Side-chain replacements in a minibinder against a thioredoxin family protein

The target was a thioredoxin family protein from Gammaproteobacteria.

Target sequence: MRIVEHLGQIEQTITEHRIVLLYVQAPNCGVCRVFLERVQGMEADFDDVQFIQANIADVPNIAGRFHVLTAPAVLVFLSGKEIYRGARYLKLDEIKEVLQDCQGV

Starting minibinder: GIDEFRQIEDDDEDPDVELYLFIARVGDRWYDLIYFHDPDLGPDVGEYDFWSYEDPDDPNGYVQLLSGRVPASVEAGERAFRRLVDLYSQ

In silico complex, binder last:
Amino acid sequence: MRIVEHLGQIEQTITEHRIVLLYVQAPNCGVCRVFLERVQGMEADFDDVQFIQANIADVPNIAGRFHVLTAPAVLVFLSGKEIYRGARYLKLDEIKEVLQDCQGV
Amino acid sequence: GIDEFRQIEDDDEDPDVELYLFIARVGDRWYDLIYFHDPDLGPDVGEYDFWSYEDPDDPNGYVQLLSGRVPASVEAGERAFRRLVDLYSQ
Repeated sequence: MRIVEHLGQIEQTITEHRIVLLYVQAPNCGVCRVFLERVQGMEADFDDVQFIQANIADVPNIAGRFHVLTAPAVLVFLSGKEIYRGARYLKLDEIKEVLQDCQGV
Repeated sequence: GIDEFRQIEDDDEDPDVELYLFIARVGDRWYDLIYFHDPDLGPDVGEYDFWSYEDPDDPNGYVQLLSGRVPASVEAGERAFRRLVDLYSQ
């Protein structure tokens, strides 16, 4: 899963790809490693989705731009518009359903 | 006291990490603890993250209060959760 280090990379990805999943983690998040591995595990099943990850310590402007206040967080963008977000206890079946729905549009 | 309590074993597609979600409500506040055991961090060490919030349907309202370690057992995770809920709900 591609690591982004700047807010501009996130904005460019959302603009240039139809379906984007943004995974946001933080340094003080013990469970973030567990959920990152799970989200990475679905990447191969969704080759038309651009998966990116960011650490809020490296990209602090995420909080202001996307209003992300806790980790882990998953945001899904369809044609530049945020259509889903989850935080804390990430529901992989819910995320998969959202991605599948995006593929059918 | 605790007005509602739930324990949910994660429907885990990754068998290497054991994970449980504990949920409790005290009045208008909700508390969650995710207990997990990743053997790569140590065979006898469990970990947890602990949150509170007012609205379970608003992911921007979750506040992580702390993280910690416990012996690797679901029972140790539950004991930590109940202690933390008592502490933070006073």

All structures and outcomes here were predicted by a model, and none was tested in the lab.

1. The first trial made the replacement D32E in binder strand 3, where the aspartate lay against target R88 and formed a salt bridge with it. The variant ranked about the same as the starting design, which remained the reference, meaning the best design so far and the basis for the next trial. E32 kept the salt bridge without the packing, so retaining the charge seemed to be enough here.

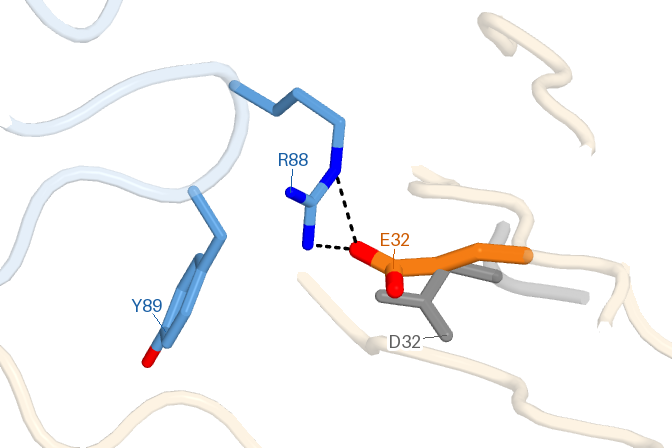
Binder D32E beside target R88 and Y89, with the old side chain in gray, the new one in orange and target residues in blue. The close-ups each come from a single predicted structure, whose polar contacts are dashed; the text follows the consensus of the predictions, so the two can differ.

2. D10E, E13Q, L19N and D38L went into the binder together. In its loops, D10 had paired with target R38 and hydrogen-bonded to target Y89, D38 had paired with target R33, and E13 had no lasting partner. L19, in strand 2, had rested on target F35 and Y89. This design ranked far worse and was dropped. The model could not place it reliably on the target. Losing a hydrophobic contact and a charge pair might explain that, but the trial could not single out any replacement.

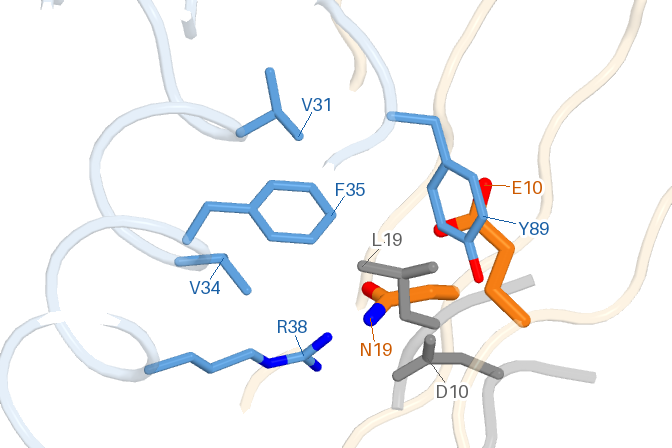
Binder L19N and D10E, shown with target V31, V34, F35, R38 and Y89.

3. Y62A removed a binder loop tyrosine that had leaned on target T70, A87 and R88. By the model, the variant was more likely to bind, and it became the reference. A62 touched only R88, while binder D32 stopped packing against that arginine. These losses did not explain the gain, though the bulky ring may have been an awkward fit.

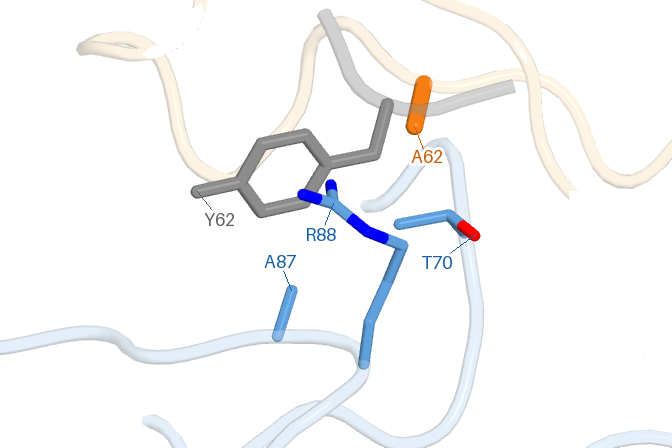
Binder Y62A with target T70, A87 and R88.

4. D10E was next tried alone. The binder's loop aspartate had a salt bridge to target R38, and it packed against and hydrogen-bonded to target Y89. The replacement ranked far worse, so D10 stayed. E10 held only the hydrogen bond. Binder D49 also lost its bond to the target G30 backbone and its packing with V31, and binder W51 traded its hydrogen bond to target T70 for packing. One extra methylene apparently put the charge out of position and disturbed contacts farther along the interface.

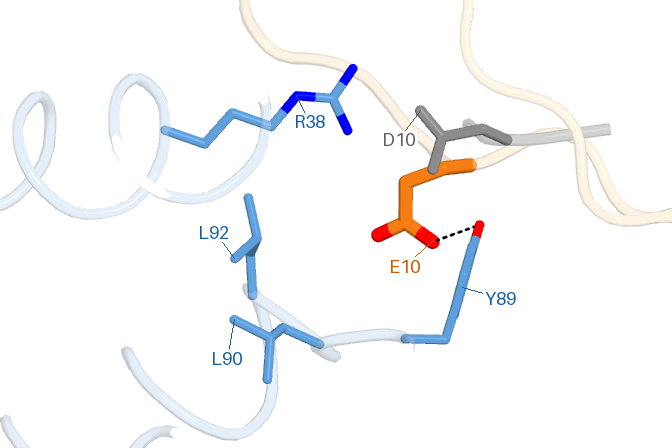
Binder D10E near target R38, Y89, L90 and L92.

5. D49N swapped an acid for an amide in binder strand 4. The aspartate had nestled against target G30 and V31, hydrogen-bonding to their backbone. The predicted likelihood of binding was essentially unchanged, and the reference kept D49. N49 retained the bond and packing at V31 while giving up G30, which suggested that a small polar group mattered more here than a full charge.

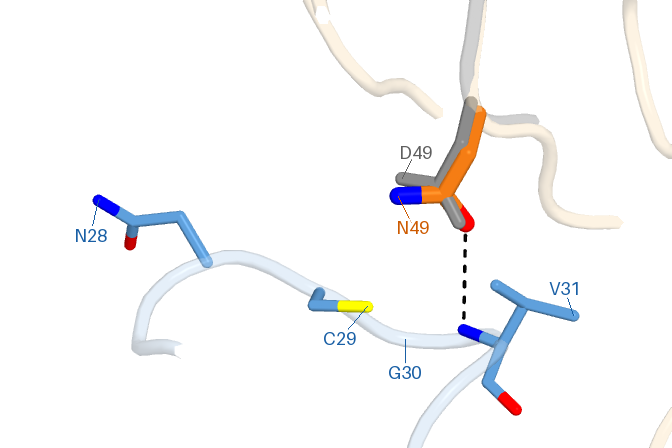
Binder D49N with target N28, C29, G30 and V31.

6. L19F enlarged the binder's strand 2 leucine, which sat against target F35 and Y89. It ranked worse and was not kept. The ring retained those partners and also reached target V31, V34 and R38. However, binder D10 lost its packing against target Y89, and binder D16 came near the like-charged target E37. The larger residue probably crowded the site, so that a wider reach did not mean a better fit.

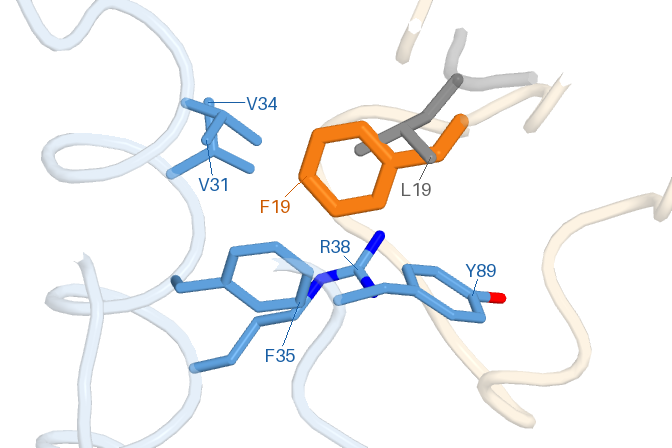
Binder L19F among target V31, V34, F35, R38 and Y89.

7. D49I put a branched hydrocarbon in place of the binder aspartate bonded to the backbone of target G30 and V31. The model made this variant less likely to bind, and it was discarded. I49 only packed against V31. Also gone were binder F36's contact with target V34, binder E47's salt bridge to target R33 and binder Q64's bond to target N28. Since asparagine had been tolerated, the likely problem was that an isoleucine side chain cannot hydrogen-bond.

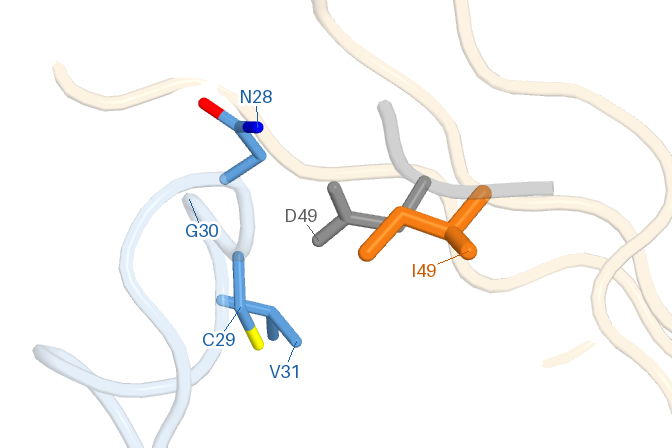
Binder D49I beside target N28, C29, G30 and V31.

8. S67K replaced a serine in binder strand 5 that only grazed target N28. The design ranked worse, leaving the reference as it was. K67 bonded to the N28 backbone and binder D11 gained contact with target L92, but binder D10 let go of target Y89 and binder I34 came off target V31. Binder D16 again approached target E37. These distant costs may have outweighed the new bond.

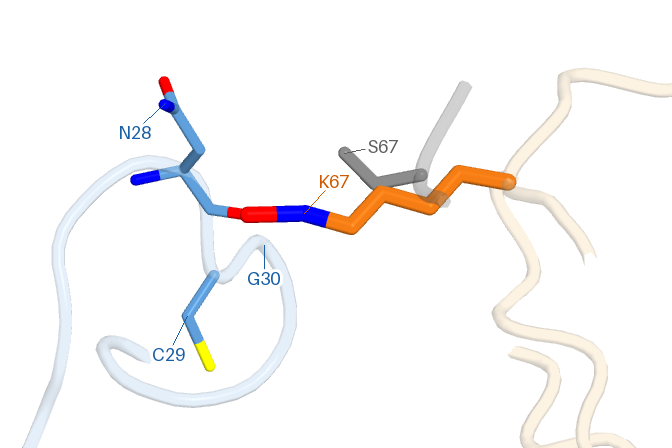
Binder S67K with target N28, C29 and G30.

9. F36S exchanged a ring for a small polar group in binder strand 3, where the phenylalanine had covered target G30, V31 and V34. Binding became less likely, by the model, and F36 was retained. The serine made only a glancing contact with V34, presumably leaving this nonpolar patch of the target helix poorly covered.

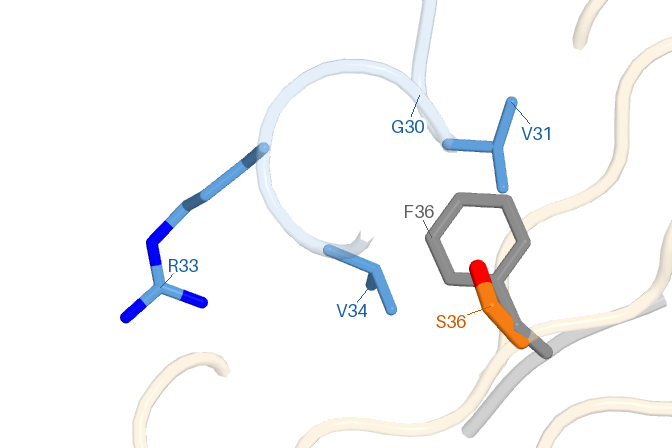
Binder F36S facing target G30, V31, R33 and V34.

10. D32E was tried again, now on the reference carrying Y62A. Here binder D32 still had its salt bridge to target R88 but no longer packed against it. The variant ranked better and became the reference. E32 supplied both packing and charge pairing, while binder P59 gained contact with target R85 and binder S67 bonded to the target N28 backbone. The longer acid plausibly restored what Y62A had cost at R88, whereas in trial 1 there had been nothing to restore.

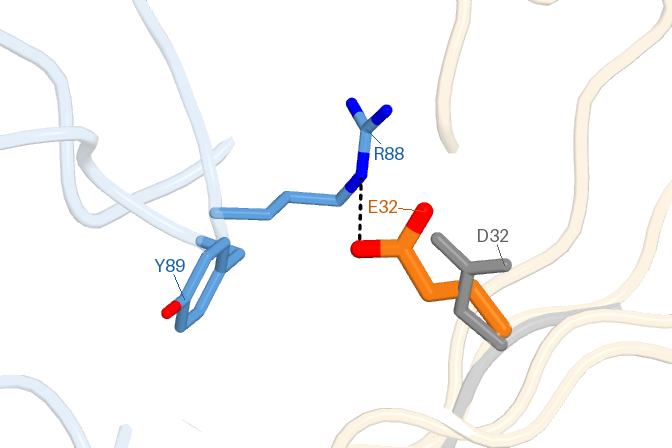
Binder D32E next to target R88 and Y89.

11. Q64L changed a glutamine in binder strand 5 that hydrogen-bonded to the backbone of target N28. The result ranked worse and was set aside. Leucine merely brushed N28, and although binder W51 gained packing against target V31, that apparently did not make up for the missing polar contact.

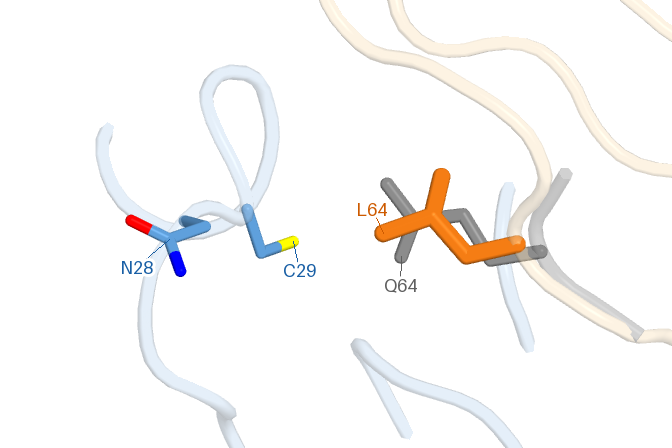
Binder Q64L with target N28 and C29.

12. P15D placed an acid in a binder loop, at a proline with no consistent target contact. The model rated it about as likely to bind as the reference, which was therefore kept. D15 formed a salt bridge with target R38, but the one between binder D38 and target R33 disappeared. The gain and the loss may simply have cancelled.

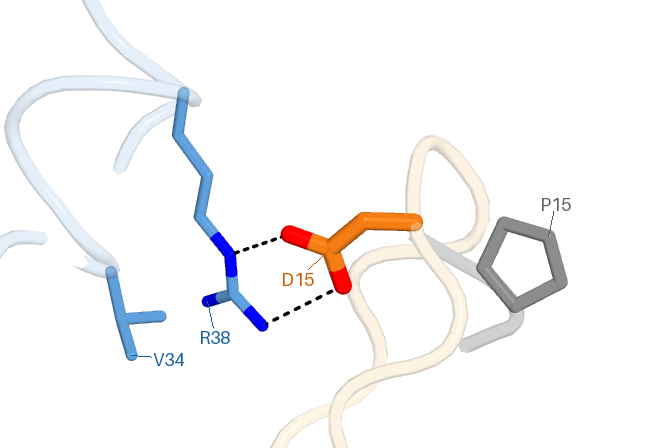
Binder P15D with target V34 and R38, the old binder superimposed on the new pose.

13. This trial combined P15D, N60T, Q64L and S67P in the binder. P15 had no regular partner, the loop residue N60 touched and hydrogen-bonded to target R85, and Q64 and S67 each bonded to the target N28 backbone. The combination ranked better, and all four were carried forward. T60 kept the R85 bond, packed against target V68, bonded to the backbone of target H67 and made a backbone-to-backbone bond with target L69. D15 paired with target R38, P67 rested on N28, and L64 had no stable contact. Binder D49 also reached target C29, and binder W51 reached target V31 and the A71 backbone. The closer fit around T60 was a tempting explanation, since P15D alone had been neutral and Q64L alone unfavorable, but neither N60T nor S67P was tested separately.

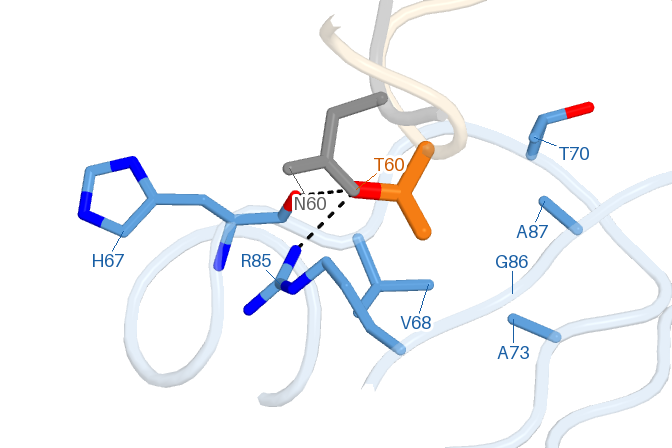
Binder N60T with target H67, V68, T70, A73, R85, G86 and A87.

14. E32F put an aromatic ring where the binder glutamate had lain along target R88 and paired with its charge. By the model, this design was far less likely to bind, so E32 stayed. F32 found no lasting partner, and the binder shifted on the target. Binder L65 now met R88, while binder D49 lost its hold on target C29 and G30. Rings can stack on arginine, but the results with aspartate and glutamate suggested that an acid here helped set the binder's orientation.

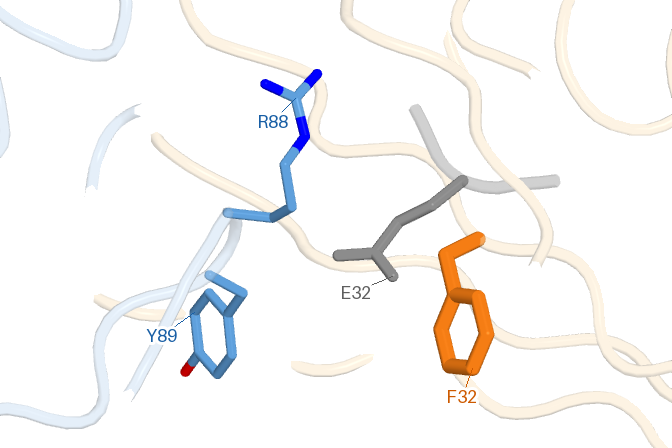
Binder E32F beside target R88 and Y89.

15. L19F was repeated on the updated reference, where binder L19 still contacted target F35 and Y89. Once more it ranked worse and was rejected. The ring again spread to target V31, V34 and R38. Binder I34 left target V31 and picked up R88, and binder L65 lost its backbone bond to target N28. The same outcome in two backgrounds pointed to phenylalanine being too bulky for this spot.

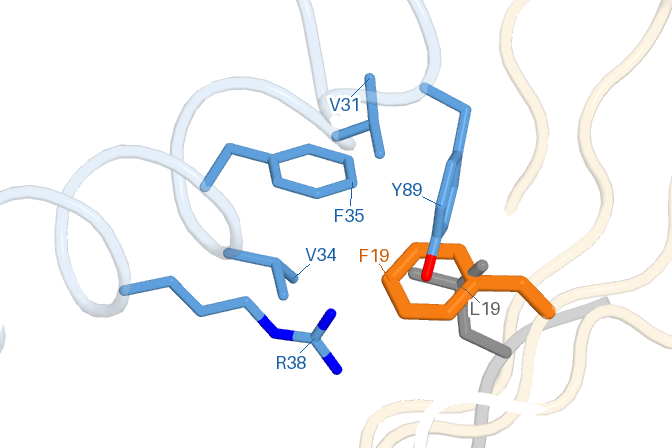
Binder L19F with target V31, V34, F35, R38 and Y89.

16. D15E, F36L, P59Y and L65A were introduced together. Binder D15 had paired with target R38, and binder F36 had covered target G30, V31 and V34. The binder's loop residue P59 had touched target R85 and bonded through its backbone to R88. Binder L65, in strand 5, had lain against target N28 and C29, with a backbone bond to N28. The variant ranked far worse and was abandoned. No dependable binding arrangement emerged, so the cause could not be traced, although disturbing several contact areas at once may have been too much.

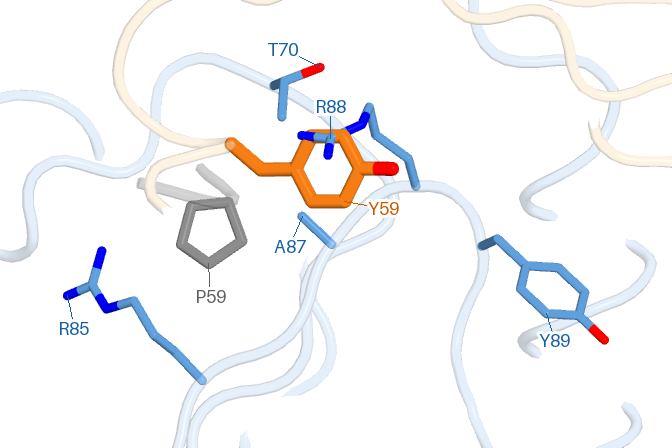
Binder P59Y with target T70, R85, A87, R88 and Y89, the variant superimposed on the earlier design's pose.

The best design overall came from trial 13 and carried P15D, D32E, N60T, Y62A, Q64L and S67P. It ranked far better than the starting design, and its interface was predicted with confidence.

Final sequence: GIDEFRQIEDDDEDDDVELYLFIARVGDRWYELIYFHDPDLGPDVGEYDFWSYEDPDDPTGAVLLLPGRVPASVEAGERAFRRLVDLYSQ

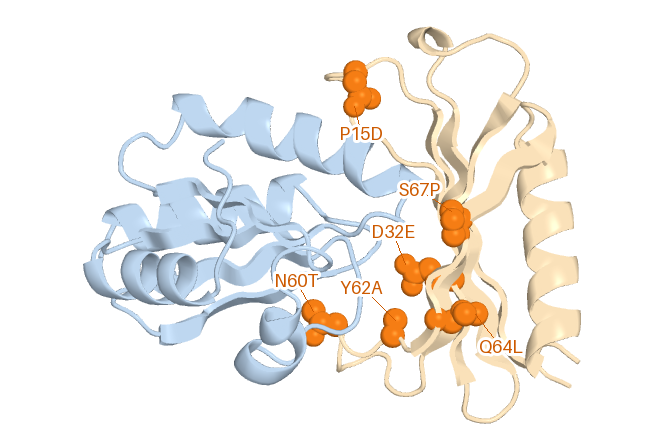
The whole final complex, with the target in pale blue, the binder in pale orange and side chains that differ from the start as orange spheres.

For this target, the predictions favored a hydrophobic center with acids around it. Binder V17, L19, L21, I34 and F36 covered the surface formed by target V31, V34, F35 and Y89. Size appeared to matter, since leucine outranked phenylalanine at position 19 and phenylalanine outranked serine at 36. Among the acids, binder D10, D12 and D15 met target R38, binder E32 met target R88, and binder E47 met target R33. Position 10 favored the short aspartate, whereas 32 favored glutamate once alanine occupied 62.

The predictions also favored hydrogen bonds to the target's exposed backbone. Binder position 49 took aspartate or asparagine next to target G30 and V31. In the best design, binder W51 bonded to target T70 and A71, binder T60 lay along target H67 to L69, and binder L65 and P67 held target N28, although none of these residues was tested in isolation. The replacements to avoid, by the model, were above all a longer acid at 10 and a ring in place of the acid at 32, followed by extra bulk at 19, serine at 36, isoleucine at 49, lysine at 67, and leucine at 64 when introduced alone.